# Edits to an antibody Fv against an Alistipes Arm DNA-binding domain-containing protein

Target, an Arm DNA-binding domain-containing protein from Alistipes: MKRTTFSVVFFCKKTKLTKKGTAPIYARITTSGRSTEIYTQCRIEPEHWNQRLERCMLRDPVSTQINGILATYRTNILAAYG

Starting Fv, numbered sequentially along each chain: VH: EVKLHQSGAELVNPGASVKISCKAPGYSITSSAIEWVKQRPGHGLEWIGEIYARYDYINYNEKFKDKATFTADTSSNTAYMQLSSLTSDDSAVYYCAKSLLRYWGQGTTVTVSS VL: DIELTQSPSSMYASLGERVTITCKASQDIIFDLNWFQQKPGKSPKTLIYHTDNLKDGVPSRFSGSGSGQDYSLIISSLEFEDMGIYYCLQESKVPKTFGGGTKLELK

Predicted starting complex, target first:
């Protein structure tokens, strides 16, 4: 694998907000100006999402599990790239 | 624009209970954590706890676990906090808040008579 | 419980002055710090959430910074409408806790 730039950004895709008030969380992987988005199979209310910290800010068990899943995605993506 | 509406001021006797309501017109109370805060002169602001009805999750500040009870009624789209066994220390303004304390209700003044 | 110590507890400042209010936590709170303004007889109004995110509708003269245990609210050029009491809040651990407040008054 060859690259000069690489980033992984998790985000809440508000354009897919449902009537239940949740939107899906994606990982955007960017390499050398090309991007791919992976659905993490997690959903969150956008108002509870912190984009700078790339995590859910609630403390309930479901939100805590979501943050753990996202951390695992980040680890796996970084390992695959490196 | 999010506007939280709380029930009106309460004047109550020691030992009684009071139930404060909190509504967010246009927003589902099950889609957002609702948090409750107490304010008294000389004691600042105190976090009482939170309810996230979507997942049946309630978390009380230990200081208030025997004082406050949170409920939510999805049919009326209303969150409630009941305060029990009222004493003069419970005289305060109580706020509800939404979206991790970004939107606040107007406050409900509770006065416990002597 | 995480203790937040705000400094100063009160202050006077002139219009146009740069104002800095600090909040020190008893342990690392990992950017989980918010700032609120409260005017007499009103509910608190959120200014900054998660260290440095300006809430929509809050003037750009307000900013936040910090990390670890040390956080600051900055008003770049004080206006008369900025009078009130400022509070910090940590959300890192339960129970969430507020600072003791900083009363900001015009000279």
């Amino acid at each position: 694998m060859k690259r000069t730039t690489f980033s992984v950004v998790f985000f809440c895709k508000k354009t897919k907000l449902t009537k239940k008030g949740t939107a899906p969380i994606y990982a955007r992987i960017t390499t050398s100006g090309r991007s791919t988005e992976i659905y993490t199979q997690c959903r969150i209310e956008p108002e509870h999402w912190n984009q700078r910290l790339e995590r859910c800010m609630l403390r309930d068990p479901v939100s805590t599990q979501i943050n753990g899943i996202l951390a695992t995605y980040r680890t796996n993506i970084l390992a695959a790239y490196g | 624009e999010v506007k939280l509406h709380q029930s009106g001021a309460e004047l109550v006797n020691p030992g009684a209970s009071v139930k404060i309501s909190c509504k967010a017109p246009g927003y589902s109370i099950t889609s957002s954590a609702i948090e409750w805060v107490k304010q008294r002169p000389g004691h600042g602001l105190e976090w009482i706890g939170e309810i996230y009805a979507r997942y049946d999750y309630i978390n009380y500040n230990e200081k208030f676990k025997d004082k406050a009870t949170f409920t939510a009624d999805t049919s009326s789209n209303t969150a409630y906090m009941q305060l029990s066994s009222l004493t003069s220390d419970d005289s305060a303004v109580y706020y509800c808040a939404k979206s991790l304390l970004r939107y606040w209700g107007q406050g409900t003044t509770v006065t416990v008579s002597s | 419980d995480i203790e937040l110590t705000q400094s100063p507890s009160s202050m006077y400042a002139s219009l146009g002055e740069r104002v800095t209010i600090t909040c020190k936590a008893s342990q690392d709170i990992i950017f989980d710090l918010n700032w609120f303004q409260q005017k007499p007889g009103k509910s608190p109004k959120t200014l900054i959430y998660h260290t440095d995110n300006l809430k929509d509708g809050v003037p750009s003269r307000f900013s936040g910074s910090g990390s670890g245990q040390d956080y600051s609210l900055i008003i770049s050029s004080l206006e008369f409408e900025d009078m009130g009491i400022y509070y910090c809040l940590q959300e890192s651990k339960v129970p969430k806790t507020f600072g003791g407040g900083t009363k900001l008054e015009l000279k």

All structures, and all gains, losses and neutral outcomes, were computed rather than measured.

## 1. Heavy Tyr52 and Leu100

Glutamine in place of heavy Tyr52 (CDR-H2), with arginine in place of heavy Leu100 (CDR-H3), was predicted to impair binding severely. Tyr52 had hydrogen-bonded to target Glu45 and lain against His48, Leu58 and Asp60, while Leu100 had contacted target His48, Met57 and Leu58. The mutant could not be docked reliably, so its contacts were unknown.

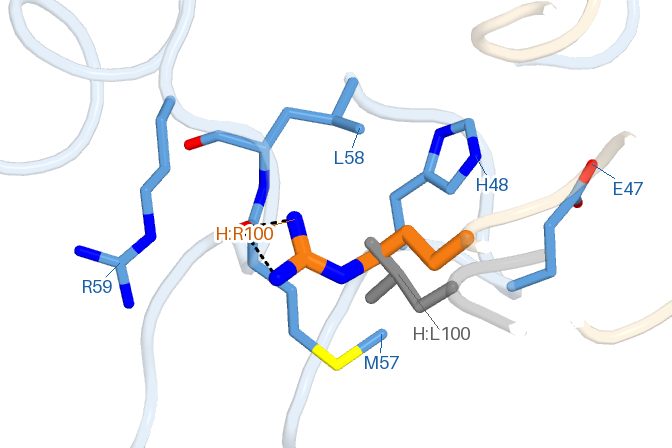
Arginine (orange) in place of heavy Leu100 (gray), with target Glu47, His48, Met57, Leu58 and Arg59 (blue). Here and below, any dashes link polar atoms that lie close in one sampled model; a bond that most other predictions lack is treated as absent in the text.

## 2. Heavy Arg54 and Leu100

With threonine in place of heavy Arg54 (CDR-H2) and arginine in place of heavy Leu100, the modelled interface deteriorated sharply. Arg54 had formed a salt bridge with target Glu45 and a hydrogen bond to the Lys20 backbone. Again no dependable pose emerged. The shared Arg100 may have put charge against a largely nonpolar patch, but it was never tested alone.

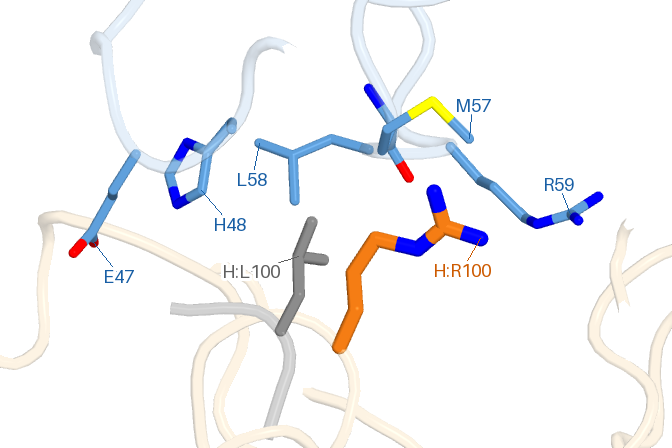
Arginine in place of heavy Leu100, near target His48, Met57 and Leu58.

## 3. Light Ser92

Alanine in place of light Ser92 (CDR-L3) left predicted binding essentially unchanged. Serine had only grazed target Arg59, whereas alanine hydrogen-bonded to it through the backbone, an interaction requiring no particular side chain.

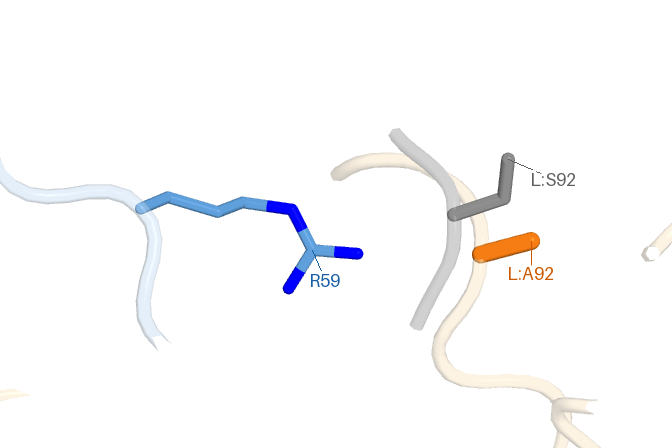
Alanine in place of light Ser92, beside target Arg59.

## 4. Light Phe31

The modelled interface held steady with isoleucine in place of light Phe31 (CDR-L1). Both residues rested on target Leu53, suggesting that this hydrophobic contact did not need a ring.

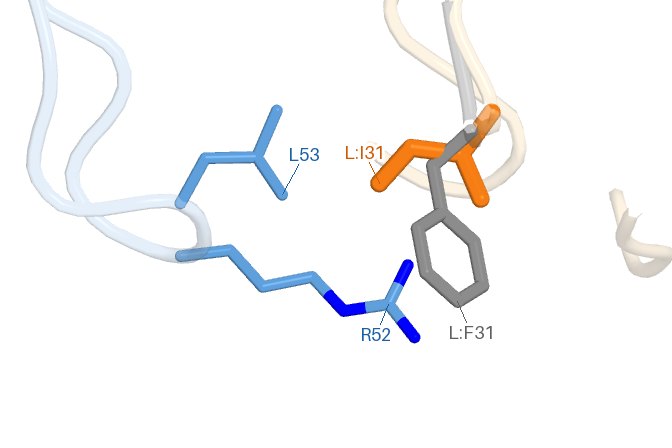
Isoleucine in place of light Phe31, with target Arg52 and Leu53.

## 5. Heavy Ser31 and light Val94

Arginine in place of heavy Ser31 (CDR-H1), with leucine in place of light Val94 (CDR-L3), was predicted to improve binding. Both longer side chains turned marginal contacts into closer ones: Arg31 reached target Glu45 and paired with the negatively charged Glu47, and Leu94 lay against target Arg59. Heavy Tyr52 exchanged its hydrogen bond to Glu45 for one to the Arg59 backbone, while heavy Arg54 released Glu45 and Lys20. This mutant became the working design, although neither edit could be credited separately.

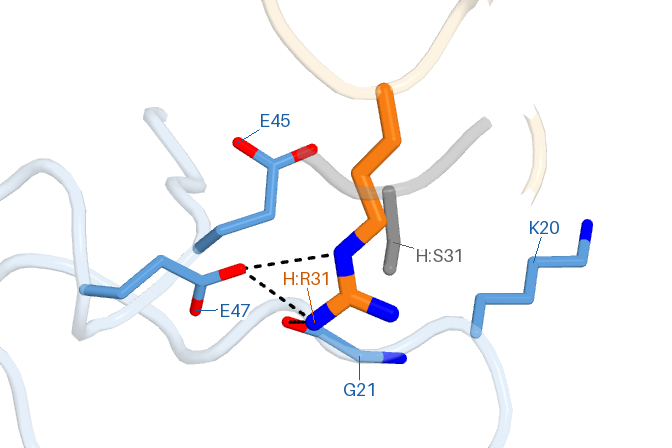
Arginine in place of heavy Ser31, with target Lys20, Gly21, Glu45 and Glu47.

## 6. Heavy Leu100

Phenylalanine in place of heavy Leu100 had little effect on predicted binding. The ring covered the same target residues, His48, Met57 and Leu58, and apparently offered no advantage. Heavy Arg54 regained its salt bridge to target Glu45, but heavy Arg102 lost its hydrogen bond to the Glu47 backbone.

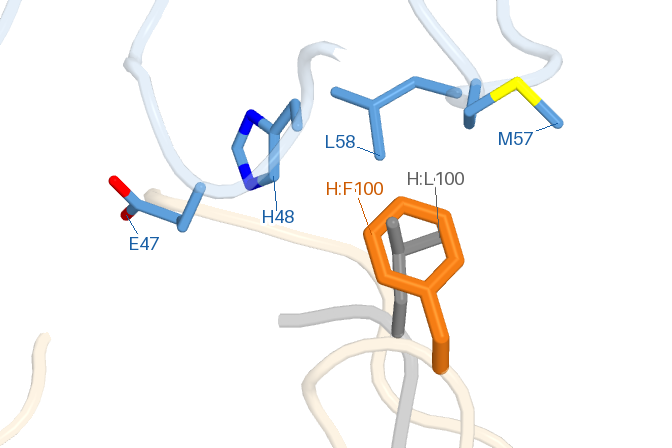
Phenylalanine in place of heavy Leu100, near target His48, Met57 and Leu58.

## 7. Heavy Tyr52 and light Ile30

With phenylalanine in place of heavy Tyr52 and valine in place of light Ile30 (CDR-L1), the modelled interface fared about the same. Phe52 stayed against target Leu58, Arg59 and Asp60 without the hydrogen bond to the Arg59 backbone, and the shorter Val30 drew away from target Leu53. Neither lost interaction seemed essential here.

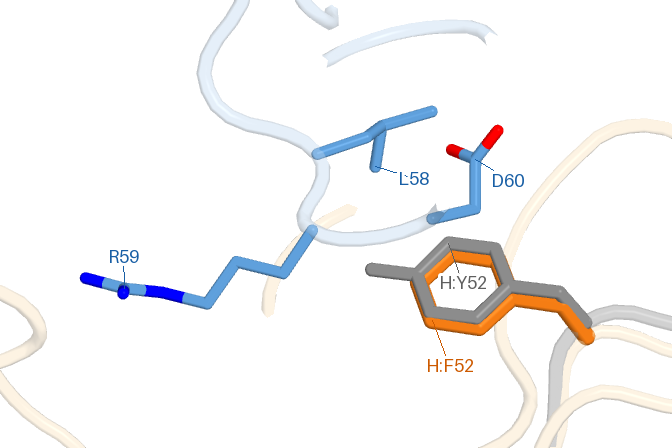
Phenylalanine in place of heavy Tyr52, with target Leu58, Arg59 and Asp60.

## 8. Heavy Tyr57 and Ser99

Arginine in place of both heavy Tyr57 (CDR-H2) and heavy Ser99 (CDR-H3) was predicted to impair binding. Arg57 retained the tyrosine's contact with target Pro61 but not with Asp60. Arg99 made a salt bridge to target Glu47, which serine had scarcely reached. Added charge pairing may not have compensated for losing the flat aromatic surface.

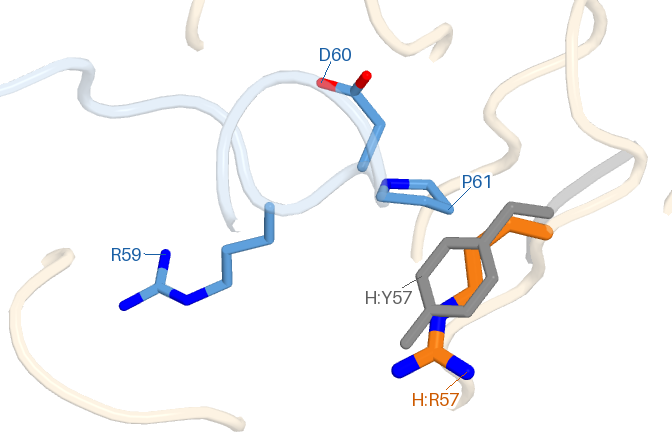
Arginine in place of heavy Tyr57, with target Arg59, Asp60 and Pro61.

## 9. Heavy Tyr55

With serine in place of heavy Tyr55 (CDR-H2), the modelled interface improved greatly. Tyrosine had leaned on target Asp60 and Val62; serine stayed against Asp60 and hydrogen-bonded to it. Neighbouring heavy Arg54 gained a salt bridge to Asp60, contact with Val62 and a hydrogen bond to Ser63. Removing the ring probably let the arginine reach this target helix. The mutant became the working design.

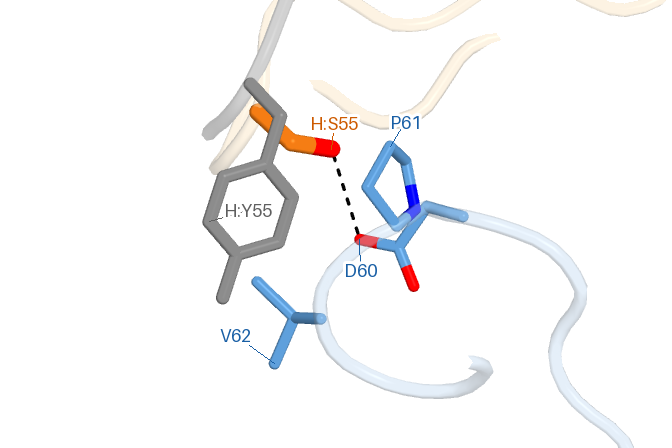
Serine in place of heavy Tyr55, with target Asp60, Pro61 and Val62.

## 10. Heavy Tyr52 and Leu100

Phenylalanine in place of both heavy Tyr52 and heavy Leu100 was predicted to impair binding. Both rings kept the earlier packing, but the hydrogen bond from position 52 to the target Arg59 backbone disappeared, as did heavy Tyr57's contact with Arg59. Each edit had been tolerated before, so either their combination or the Ser55 background may have mattered.

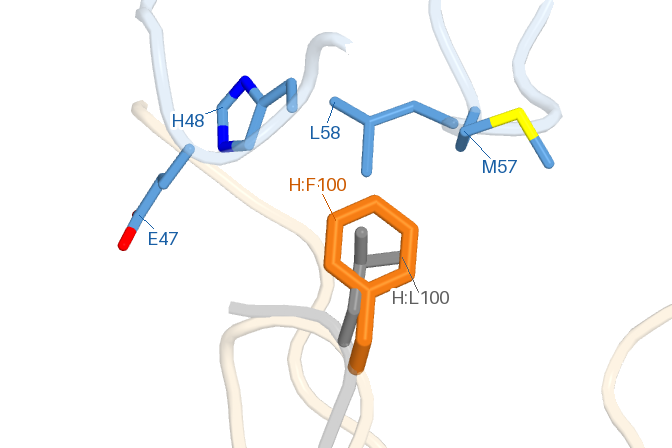
Phenylalanine in place of heavy Leu100, with target Glu47, His48, Met57 and Leu58.

## 11. Heavy Arg54 and light Leu94

The modelled interface deteriorated with tyrosine in place of heavy Arg54 and valine in place of light Leu94. Arg54 had bridged target Glu45 and Asp60 and engaged Val62 and Ser63, whereas the uncharged tyrosine found no stable partner. Val94 still contacted target Arg59, making the lost arginine the likelier cause.

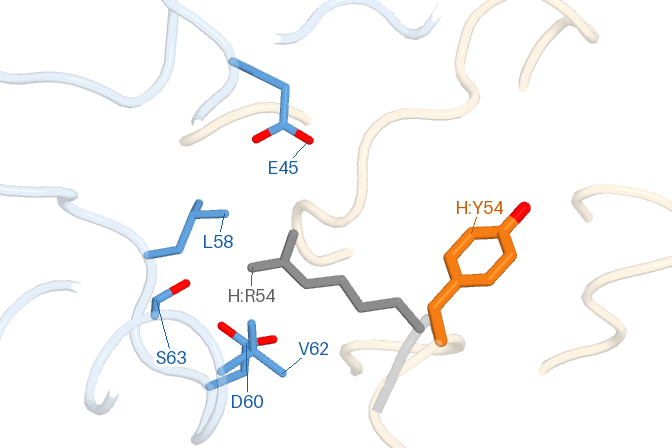
Tyrosine in place of heavy Arg54, with target Glu45, Asp60, Val62 and Ser63.

## 12. Heavy Arg31 and Ser55

Serine in place of heavy Arg31, with threonine in place of heavy Ser55, made little difference to predicted binding. By now Arg31 only brushed the target, as did its replacement. Thr55 preserved the hydrogen bond to target Asp60 and added contact with Val62, suggesting that either small hydroxyl side chain fitted.

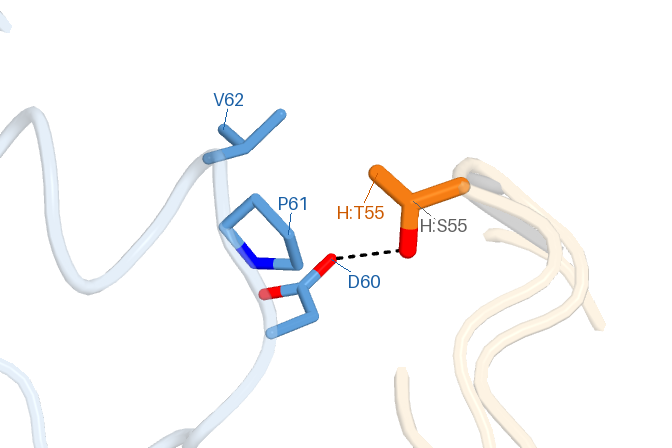
Threonine in place of heavy Ser55, with target Asp60, Pro61 and Val62.

## 13. Heavy Tyr52

Leucine in place of heavy Tyr52 was predicted to impair binding. It still met target Leu58 and Asp60 but lost both packing and hydrogen bonding with Arg59, while heavy Arg54 left target Val62 and Ser63. The ring's reach may have helped seat CDR-H2.

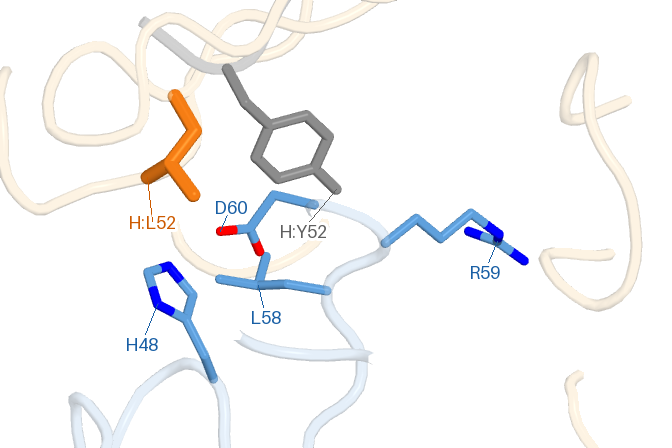
Leucine in place of heavy Tyr52, with target His48, Leu58, Arg59 and Asp60.

## 14. Heavy Arg31 and Tyr57

With serine in place of heavy Arg31 and methionine in place of heavy Tyr57, the modelled interface deteriorated. Position 31 remained peripheral. Met57 of the heavy chain kept contact with target Arg59 and Asp60 but lost Pro61, against which aromatic rings often stack well. Since Ser31 had been tolerated alongside Thr55, losing the tyrosine was the more probable cause.

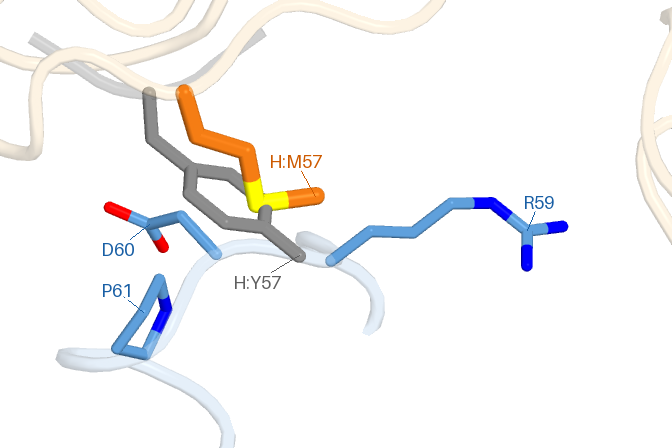
Methionine in place of heavy Tyr57, with target Arg59, Asp60 and Pro61.

## 15. Heavy Leu100

Tryptophan in place of heavy Leu100 was predicted to impair binding markedly. It still touched target His48, Met57 and Leu58, but heavy Ser32 lost its hydrogen bond to His48 and light His50 separated from target Asn50. Its bulk may have displaced these neighbours, although the contacts alone did not explain so large a decline.

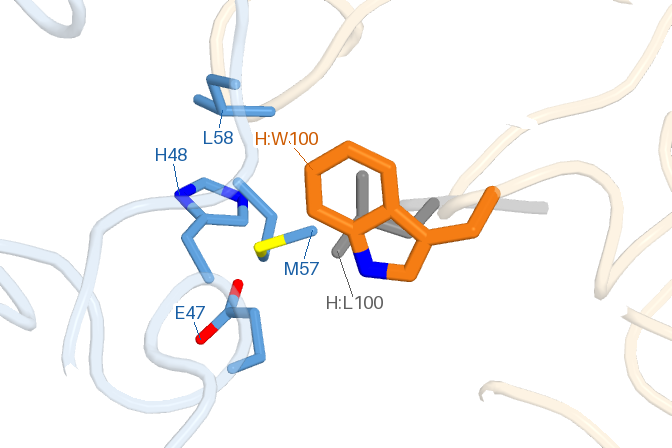
Tryptophan in place of heavy Leu100, near target His48, Met57 and Leu58.

## 16. Heavy Leu100

The modelled interface deteriorated with alanine in place of heavy Leu100. Alanine, presumably too short, made no lasting contact with target His48, Met57 or Leu58. Heavy Ser32 again lost its bond to His48, and a new hydrogen bond from heavy Ser99 to target Glu47 did not make up the loss.

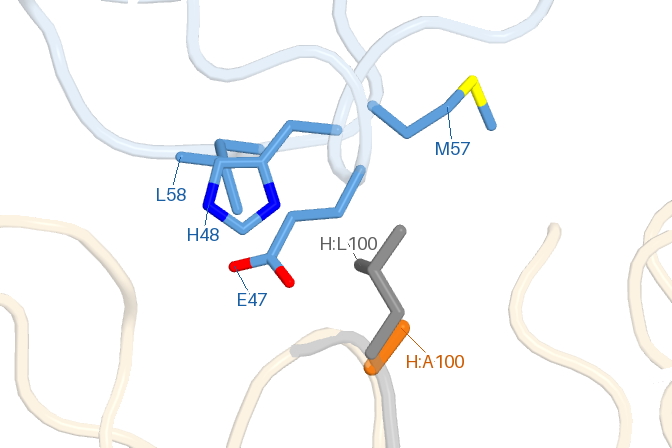
Alanine in place of heavy Leu100, near target His48, Met57 and Leu58.

## Final design and target preferences

The best design was mutant 9, carrying heavy Arg31, heavy Ser55 and light Leu94. It was predicted to bind far better than the starting Fv, with moderate confidence in the modelled interface.

Final sequence: VH: EVKLHQSGAELVNPGASVKISCKAPGYSITRSAIEWVKQRPGHGLEWIGEIYARSDYINYNEKFKDKATFTADTSSNTAYMQLSSLTSDDSAVYYCAKSLLRYWGQGTTVTVSS VL: DIELTQSPSSMYASLGERVTITCKASQDIIFDLNWFQQKPGKSPKTLIYHTDNLKDGVPSRFSGSGSGQDYSLIISSLEFEDMGIYYCLQESKLPKTFGGGTKLELK

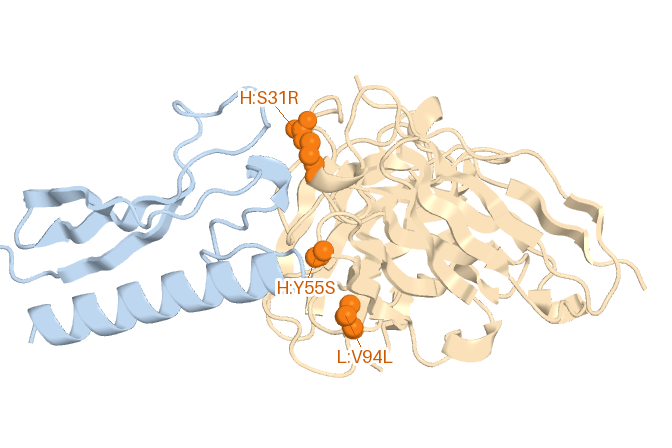
The final complex, with the target pale blue, the binder pale orange and the changed side chains as orange spheres.

The predictions favored a close fit between CDR-H2 and the target stretch from Leu58 to Ser63. On the heavy chain, this meant tyrosines at 52 and 57 lying along the target loop and Pro61, arginine at 54 between Glu45 and Asp60, and serine or threonine at 55 hydrogen-bonding to Asp60. Target His48, Met57 and Leu58 were best matched by a medium-sized hydrophobic residue at heavy 100, with leucine the safest choice. Light Asp52 paired with target Arg52 and CDR-L3 held target Arg59, while light 31 and 92 tolerated the conservative edits tried.

The predictions disfavored tyrosine at heavy 55, leucine at heavy 52, and alanine or tryptophan at heavy 100. On the weaker evidence of paired edits, they also argued against arginine at heavy 100, replacing heavy Arg54 or Tyr57, and placing phenylalanine at heavy 52 and 100 together.